A tryptophan sits on a helix of the chi subunit of DNA polymerase III, surrounded by acidic side chains and flanked by loops. That patch was the target for an antibody Fv, which was modified one candidate at a time, always starting from the running best. All structures and binding effects here were predicted by computation, not measured in experiments.

Target sequence: MSQALFYVLEPTSPAATTDGQLKFVCQLAHYYYSQNARVYVLAQDKEQALLIDEALWQYDVSEFTPHNLVGEGPKSGSPIEIGWGTLRSSGRRHVLINLAQEVASFAVSFAQVVDFVPCEEKSKQQARERYKIYRNAGRAMQTEILK

Starting design: VH: EVQLQESGPSLVKPSQTLSLTCSVTGDSVTSRIWSWIRKFPGNKLEYMGYISVSGSTLYHPSLKSRISITRDTSKNQHYLQLSSVTTEDTATYYCANILLAYWGEGTLVTVSA VL: DIVLTQSPATLSVTPGDSVSLSCRASQSVFIRLHWYQQKSHESPRLLIKYADVLLSGIPSRFSGSGSGTDFTLSINSVETEDFGMYFCQQYNEGLLTFGGGTKLEIK

The predicted pose of the binder on its target:
Amino acid sequence: MSQALFYVLEPTSPAATTDGQLKFVCQLAHYYYSQNARVYVLAQDKEQALLIDEALWQYDVSEFTPHNLVGEGPKSGSPIEIGWGTLRSSGRRHVLINLAQEVASFAVSFAQVVDFVPCEEKSKQQARERYKIYRNAGRAMQTEILK
Amino acid sequence: EVQLQESGPSLVKPSQTLSLTCSVTGDSVTSRIWSWIRKFPGNKLEYMGYISVSGSTLYHPSLKSRISITRDTSKNQHYLQLSSVTTEDTATYYCANILLAYWGEGTLVTVSA
Amino acid sequence: DIVLTQSPATLSVTPGDSVSLSCRASQSVFIRLHWYQQKSHESPRLLIKYADVLLSGIPSRFSGSGSGTDFTLSINSVETEDFGMYFCQQYNEGLLTFGGGTKLEIK
């Protein structure tokens, strides 16, 4: 069963700040990795993808979390891969962690999608549009509030 | 803002243990991976190793038998110990985060009889 | 162990000259190559990350390029405050290495 999980960010949440969001994304990626899932983190752009790459280096949750950027040669098989824009993951993966504004055309290939509802109103509207797309694709929808 | 400051003796005798402290302000010592780097006379930099968020360490292979990196969460500090030093260990020692974006001011340690 | 080889060891230039500093890796590091400046009696300062991403507050006369094994730091129209040491650095899976450095000095 395909699923979509939305995290609703409250303004007072530690995850509502730029650094807090990066840390939370790293914790999510590590969580799914620890469950033997293969993860694709899709950023809006290269700048955001590089910030996520840095954060995975910096926020060691337990031990080294294996990851690579899309386009790295021998590392294209790492359990966690980070891309941006319209770039696809190398091979099939179980979990998409989406930070992009629009739903990627390849999102349908992921059994689990994780997405966010940010605090800013325009971004909330974009998240509502993504929610509708996942729902119309037949995904089981879940919502969690991050306080 | 993250700030790092090294402290310790500036002169150490051969065969002794070099002990340095890095004091961290603006962040918790357990929230990031912290590193030690040294710069030799002649401007060569050597990455020595790190202590992770979980407390695990990784050391440069050439130093593995002599190096220890530890921390004290109550003092918000991490430490470098390098045993059995020789004059070849004379260098400026820096602490930094893993990404090497935040550096301490560095402390010169001279190993001399 | 990934060896980073910087060349030349020393560049002697006049303010206003444009220069390029080379860093070559013994095996591919993809874009994970970073550049640091260290002036006399100062700590190293990160200038460029991921081969070509200029950090905030660094003058636009600095730029980086390259991927894989061959990387270049360029300074367009050197200013007097630019003299000092320049190091390339890579990190991958916890083991970090530095290049031997290039000294940029006044002619």
């Amino acid at each position: 069963m395909s699923q979509a999980l939305f995290y609703v960010l409250e303004p007072t949440s530690p995850a509502a700040t730029t650094d807090g969001q990066l840390k939370f994304v790293c914790q999510l990626a590590h969580y799914y990795y620890s469950q033997n899932a293969r993860v694709y983190v899709l950023a809006q752009d290269k700048e955001q993808a590089l910030l996520i790459d840095e954060a995975l280096w910096q926020y060691d949750v337990s031990e080294f979390t294996p990851h690579n950027l899309v386009g790295e040669g021998p590392k294209s098989g790492s359990p966690i891969e980070i891309g941006w824009g319209t770039l696809r993951s190398s091979g099939r993966r179980h979990v998409l962690i989406n930070l992009a504004q629009e739903v990627a055309s390849f999102a349908v290939s992921f059994a689990q999608v994780v997405d966010f509802v940010p605090c800013e109103e325009k971004s909330k509207q974009q998240a509502r549009e993504r929610y509708k797309i996942y729902r119309n694709a037949g995904r089981a929808m879940q919502t969690e509030i991050l306080k | 803002e993250v700030q790092l400051q090294e402290s310790g003796p500036s002169l150490v005798k051969p065969s002794q243990t070099l002990s340095l402290t890095c004091s961290v302000t603006g962040d918790s010592v357990t929230s990031r991976i912290w590193s030690w780097i040294r710069k030799f006379p002649g401007n060569k930099l050597e990455y020595m190793g790190y202590i992770s968020v979980s407390g695990s360490t990784l050391y440069h292979p050439s130093l593995k038998s002599r190096i220890s990196i530890t921390r004290d969460t109550s003092k918000n500090q991490h430490y470098l110990q390098l045993s059995s030093v020789t004059t070849e260990d004379t260098a400026t020692y820096y602490c930094a985060n893993i990404l090497l974006a935040y550096w301490g001011e560095g402390t010169l340690v001279t190993v001399s009889a | 162990d990934i060896v980073l080889t910087q060349s030349p060891a020393t560049l002697s230039v006049t303010p206003g000259d444009s220069v390029s500093l080379s860093c070559r890796a013994s095996q591919s590091v993809f874009i994970r190559l970073h550049w640091y400046q260290q002036k006399s009696h100062e700590s190293p300062r990160l200038l460029i990350k991921y081969a070509d991403v200029l950090l905030s507050g660094i003058p636009s006369r600095f730029s980086g390029s390259g991927s894989g094994t061959d990387f270049t730091l360029s300074i367009n129209s050197v200013e007097t405050e630019d003299f000092g040491m320049y190091f390339c650095q890579q990190y991958n899976e916890g083991l970090l290495t530095f290049g031997g450095g290039t000294k940029l000095e006044i002619k």

The tryptophan is Trp57. Binder residues are labelled heavy or light, and unlabelled residues belong to the target. Numbering runs sequentially along each chain and follows no antibody scheme.

## Light Lys49Tyr

Light Lys49, a framework residue, lay against Glu54 and formed a salt bridge with it. With light Lys49Tyr, the binder was predicted to bind far less avidly. The tyrosine could not be placed reliably, but losing the charge pair was a plausible cause.

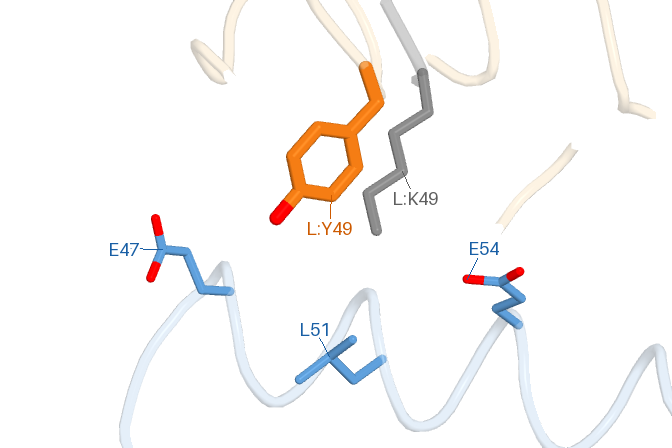
Light Lys49Tyr, with the old side chain gray, the new one orange, and target residues Glu47, Leu51 and Glu54 blue. In every panel, a dashed line is a polar contact in that particular model; the text follows the consensus of the predictions, so the two can differ.

## Light Tyr91Arg

Consider light Tyr91Arg, which replaced a CDR-L3 ring resting on Trp57. Predicted affinity rose, and this candidate became the running best. Arginine kept the Trp57 contact, while heavy Ile33 gained a backbone-to-backbone hydrogen bond with Gln58. A positive side chain probably suited an aromatic ring with acidic neighbours.

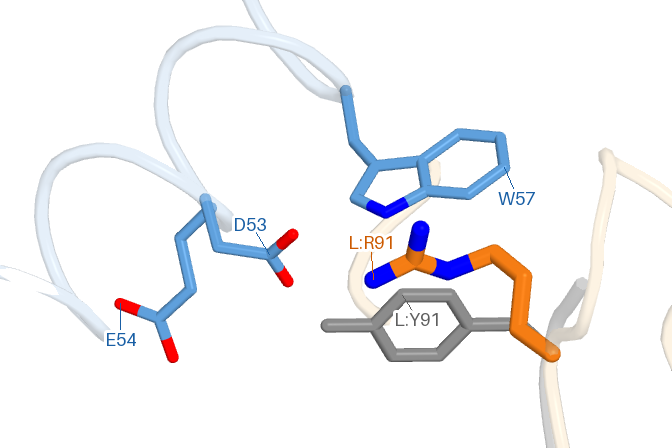
Light Tyr91Arg with Asp53, Glu54 and Trp57.

## Heavy Ile98Leu

Heavy Ile98Leu reshaped a CDR-H3 side chain that touched Gln58; computed affinity decreased relative to the running best. Leucine reached both Trp57 and Gln58, but Gln58 lost its packing with heavy Arg32 and its backbone bond to heavy Ile33. Moving the side chain's branch may have unsettled the neighbouring loop.

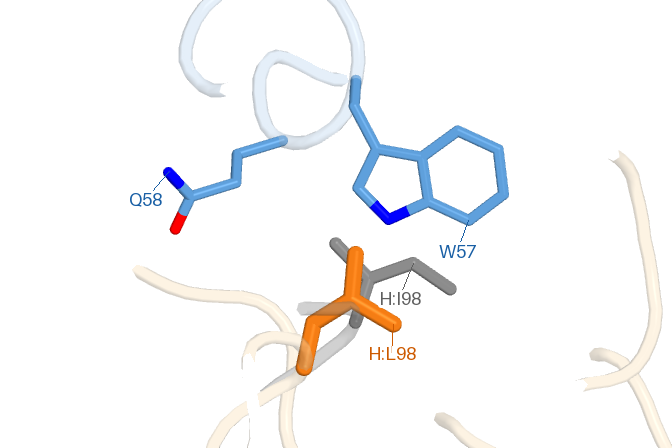
Heavy Ile98Leu beside Trp57 and Gln58.

## Heavy Leu99Lys

Heavy Leu99, in CDR-H3, leaned on Glu54 and Gln58. With heavy Leu99Lys, binding was expected to be much weaker. Lysine touched the same pair without forming a salt bridge, while CDR-H1 lost contacts with Gln58 and light Lys49 stopped packing against Glu54. Despite the nearby acid, this spot seemed to prefer a nonpolar side chain.

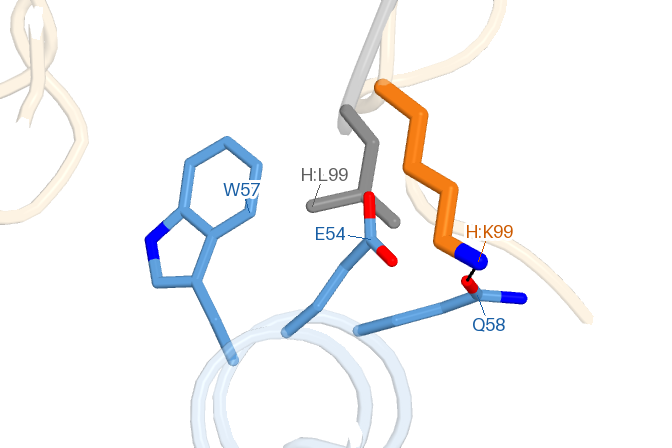
Heavy Leu99Lys with Glu54, Trp57 and Gln58.

## Heavy Leu99Gly/light Arg91Val

Take heavy Leu99Gly/light Arg91Val, which replaced the leucine on Glu54 and Gln58 and the arginine on Trp57. Modelled affinity fell steeply. Valine still met Trp57, but glycine only grazed the helix, and the same neighbouring contacts vanished as with heavy Leu99Lys. Lost packing was a likely factor, though either substitution could have contributed.

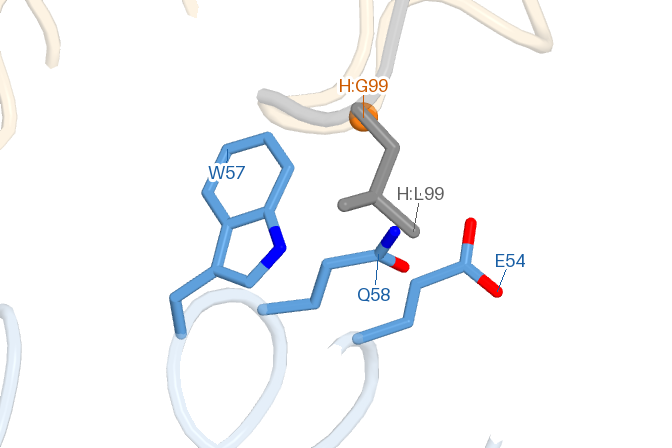
Heavy Leu99Gly with Glu54, Trp57 and Gln58.

## Heavy Arg32Ser

Heavy Arg32Ser shortened a CDR-H1 residue lying against Gln58 and Tyr59; predicted affinity roughly matched the running best, which was retained. Serine hardly reached Gln58, which also lost its contacts with heavy Ile33 and heavy Ile98. The arginine appeared dispensable, and losing the backbone bond was evidently not always costly.

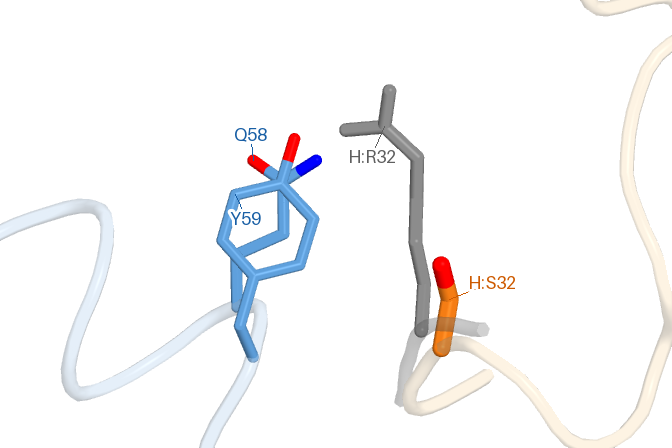
Heavy Arg32Ser near Gln58 and Tyr59.

## Light Phe30Gly

Light Phe30, in CDR-L1, covered Leu69, Gly71 and Glu72. With light Phe30Gly, the modelled binder held the target far less tightly. Glycine only brushed Glu72, and light Arg32 lost its salt bridge to that residue. New hydrogen bonds elsewhere apparently could not replace the ring's broad packing surface.

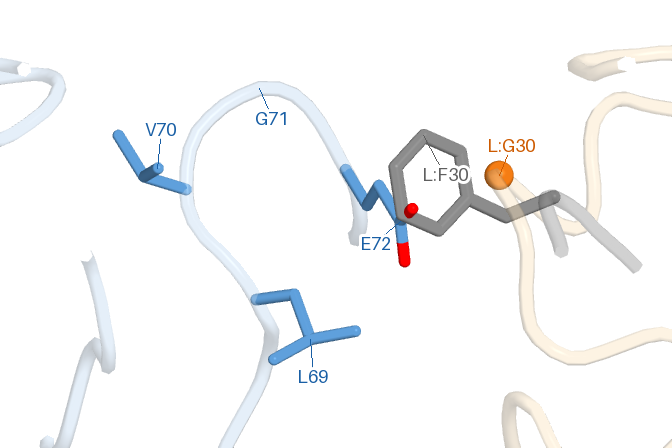
Light Phe30Gly with Leu69, Val70, Gly71 and Glu72.

## Heavy Ile98Val/light Ile31Tyr

Consider heavy Ile98Val/light Ile31Tyr, where the old isoleucines touched Gln58 and Leu69, respectively. Computed affinity dropped sharply. Valine made little contact with Trp57 or Gln58, and the CDR-L1 tyrosine met Lys46 instead of Leu69. Two snug fits had probably been disturbed, although their costs could not be separated.

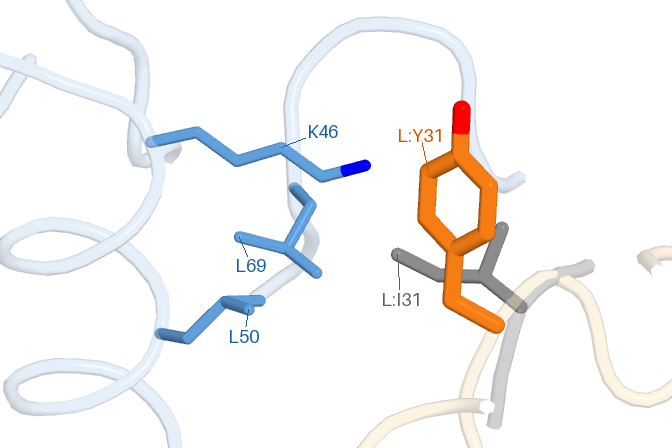
Light Ile31Tyr with Lys46, Leu50 and Leu69.

## Heavy Ser31Met/Arg32Tyr

Heavy Ser31Met/Arg32Tyr changed a serine that skimmed Gln58 and Tyr59 and an arginine that pressed against both; predicted affinity stayed about level, and neither substitution was kept. Methionine found no lasting partner, and tyrosine only grazed Gln58. These CDR-H1 side chains seemed to contribute little.

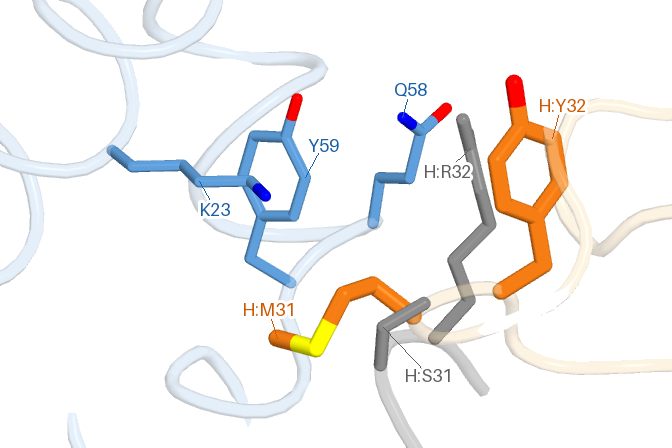
Heavy Ser31Met/Arg32Tyr with Lys23, Gln58 and Tyr59.

## Light Asn92Lys/Gly94Pro

In CDR-L3, light Asn92 made faint contact with Trp57 and Glu72, and light Gly94 with Trp57. With light Asn92Lys/Gly94Pro, the binder was predicted to bind more avidly, and both substitutions entered the running best.

Lysine formed a salt bridge with Glu72, proline brushed Trp57 and Phe64, and heavy Val53 settled against Tyr59. The charge pair may have helped, and proline may have stiffened a loop that glycine left flexible, but neither was tried alone.

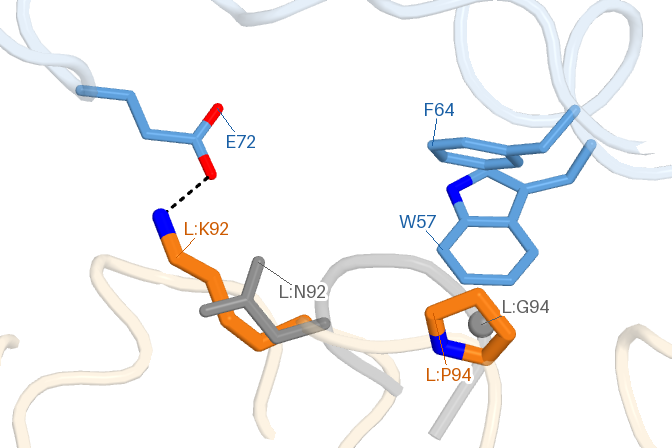
Light Asn92Lys/Gly94Pro with Trp57, Phe64 and Glu72.

## Light Glu93Thr

Take light Glu93Thr, at a CDR-L3 position that scarcely reached Trp57. Modelled affinity was neither clearly raised nor lowered, so the running best stood. Threonine was just as peripheral, which probably explained why removing a negative charge brought no benefit at this acidic site.

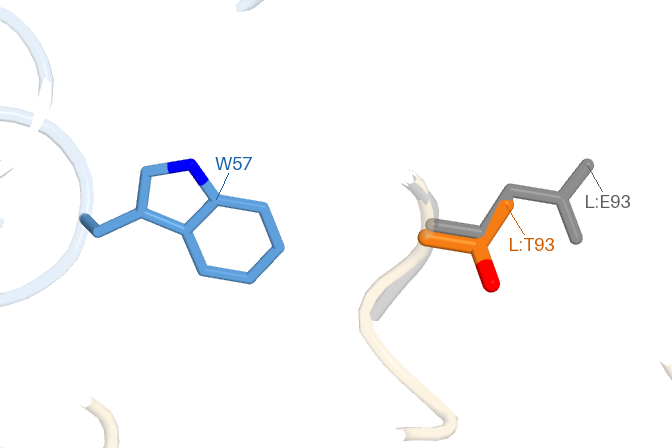
Light Glu93Thr near Trp57.

## Light Phe30Leu/Glu93Met

Light Phe30Leu/Glu93Met replaced the ring on Leu69, Gly71 and Glu72 and the glutamate skimming Trp57; computed affinity decreased greatly. Leucine retained only Glu72, and methionine stayed marginal. Light Ile31 also lost Leu69, and light Lys92 lost its salt bridge. Given the earlier single substitutions at these positions, the missing ring was the likelier cause.

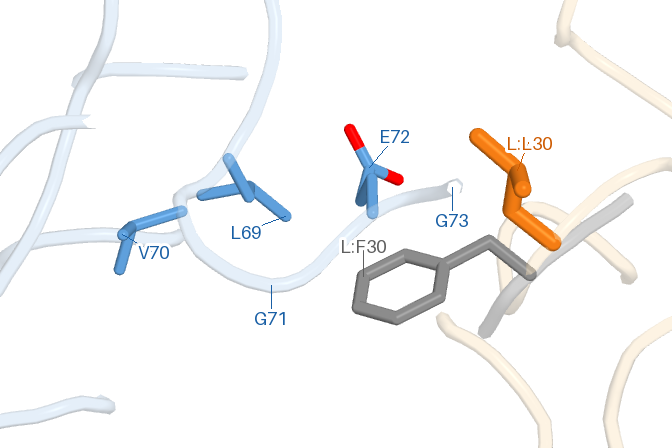
Light Phe30Leu with the target stretch from Leu69 to Gly73.

## Heavy Ser31Trp/Leu99Phe

Heavy Ser31 lay at the fringe of Gln58 and Tyr59, while heavy Leu99 rested on Glu54 and Gln58. With heavy Ser31Trp/Leu99Phe, binding was expected to weaken. Tryptophan reached Lys23 and phenylalanine added Trp57, but the heavy chain lost other contacts with Gln58 and Tyr59, including the backbone bond. The extra bulk may have displaced the surrounding loops.

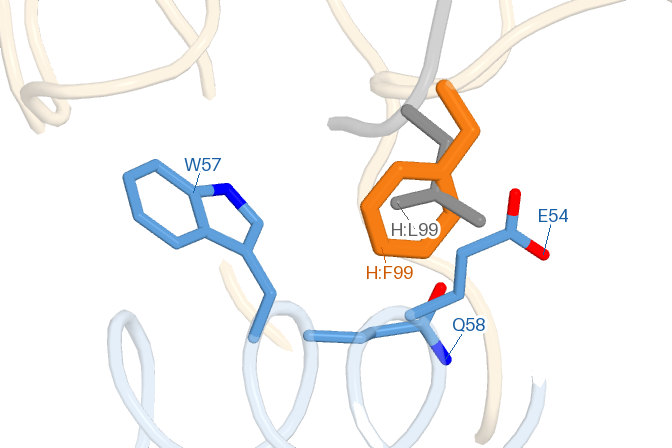
Heavy Leu99Phe with Glu54, Trp57 and Gln58.

## Light Ile31Trp

Consider light Ile31Trp, which enlarged a side chain sitting on Leu69. Predicted affinity was much lower than for the running best. Tryptophan spread across Leu69, Gly71 and Glu72, while light Phe30 gave up Leu69 and Gly71 and touched Gly73. The new ring seemed to have crowded its neighbour out of a favourable position.

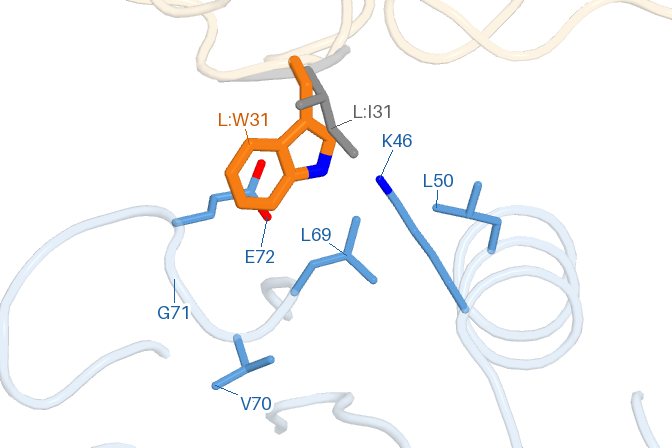
Light Ile31Trp with Lys46, Leu50 and the stretch from Leu69 to Glu72.

## Heavy Tyr50Asp/light Phe30Thr

Heavy Tyr50Asp/light Phe30Thr replaced a CDR-H2 tyrosine with no stable target contact and the ring covering Leu69, Gly71 and Glu72; modelled affinity decreased. Aspartate met Phe64. Threonine touched and hydrogen-bonded Glu72, but missed Leu69 and Gly71, and the light Lys92 salt bridge disappeared. Losing the ring probably hurt again, perhaps cushioned by the new contacts.

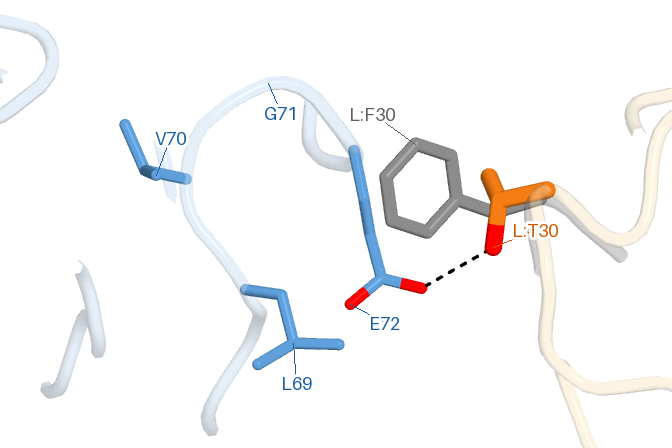
Light Phe30Thr with Leu69, Val70, Gly71 and Glu72.

## Heavy Ile33Val

Heavy Ile33, in CDR-H1, shared a backbone hydrogen bond with Gln58. With heavy Ile33Val, the binder was predicted to bind more tightly and became the running best.

Valine kept that bond and nestled against Gln58 and Asp60. In CDR-H2, heavy Tyr50, heavy Val53 and heavy Ser54 gained hydrogen bonds to the backbones of Glu63, Asp60 and Val61, respectively. Trimming one carbon may have let the heavy chain sit closer to this target loop.

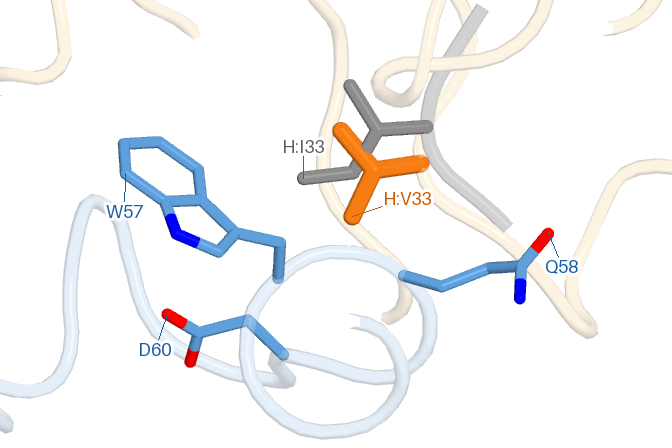
Heavy Ile33Val with Trp57, Gln58 and Asp60.

## Heavy Ile98Arg/light Phe30Trp

Take heavy Ile98Arg/light Phe30Trp. The isoleucine by now touched Trp57 and Gln58, and the phenylalanine still covered Leu69, Gly71 and Glu72. Computed affinity was essentially unchanged, and the pair was not carried forward.

Tryptophan preserved the ring's contacts, and arginine kept Trp57. Light Arg91 gained a salt bridge with Glu54, while light Ile31 lost Leu69. Both substitutions may have been tolerated, or a gain may have offset a loss.

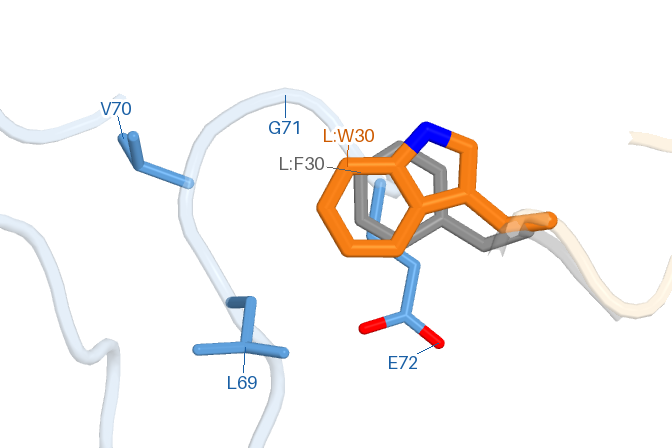
Light Phe30Trp with Leu69, Val70, Gly71 and Glu72.

## The design and its lessons

The best design overall combined heavy Ile33Val with light Tyr91Arg/Asn92Lys/Gly94Pro. It was predicted to bind far better than the starting design, with a confidently modelled interface.

Final design: VH: EVQLQESGPSLVKPSQTLSLTCSVTGDSVTSRVWSWIRKFPGNKLEYMGYISVSGSTLYHPSLKSRISITRDTSKNQHYLQLSSVTTEDTATYYCANILLAYWGEGTLVTVSA VL: DIVLTQSPATLSVTPGDSVSLSCRASQSVFIRLHWYQQKSHESPRLLIKYADVLLSGIPSRFSGSGSGTDFTLSINSVETEDFGMYFCQQRKEPLLTFGGGTKLEIK

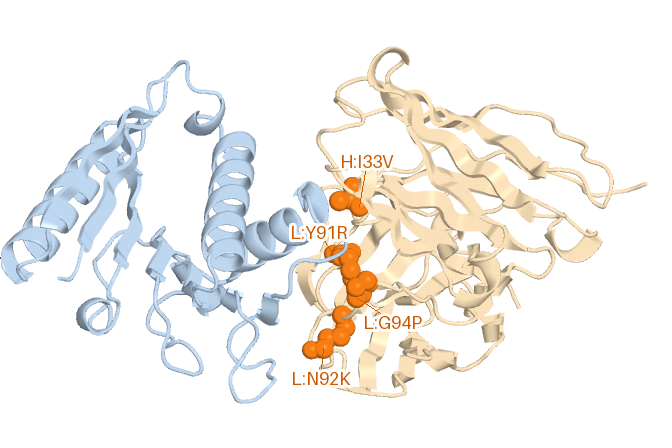
The whole final complex, with the target pale blue, the binder pale orange, and side chains that differ from the start as orange spheres.

Around Trp57, the predictions favoured arginine at light 91 and the combination of lysine at light 92 with proline at light 94. The arginine and proline both lay against the tryptophan in the final model. Positive charges suited the surrounding acids where they could pair up: light Lys49 with Glu54, light Arg32 with Asp53 and Glu72, and light Lys92 with Glu72.

Over Leu69 to Glu72, the models preferred an aromatic ring at light 30 beside a compact isoleucine at light 31. Along the helix, they favoured leucine at heavy 99 and isoleucine over leucine at heavy 98. A small valine at heavy 33 came with CDR-H2 hydrogen bonds to the target backbone. Heavy 32 and light 93 looked comparatively permissive.

The predictions argued against removing the ring at light 30, crowding it with an aromatic at light 31, trading light Lys49 for tyrosine, or putting lysine at heavy 99. Glycine and phenylalanine at heavy 99 also looked unpromising, though each was tried only alongside another substitution. Overall, the models favoured side chains that fitted this target while leaving their neighbours room to fit as well.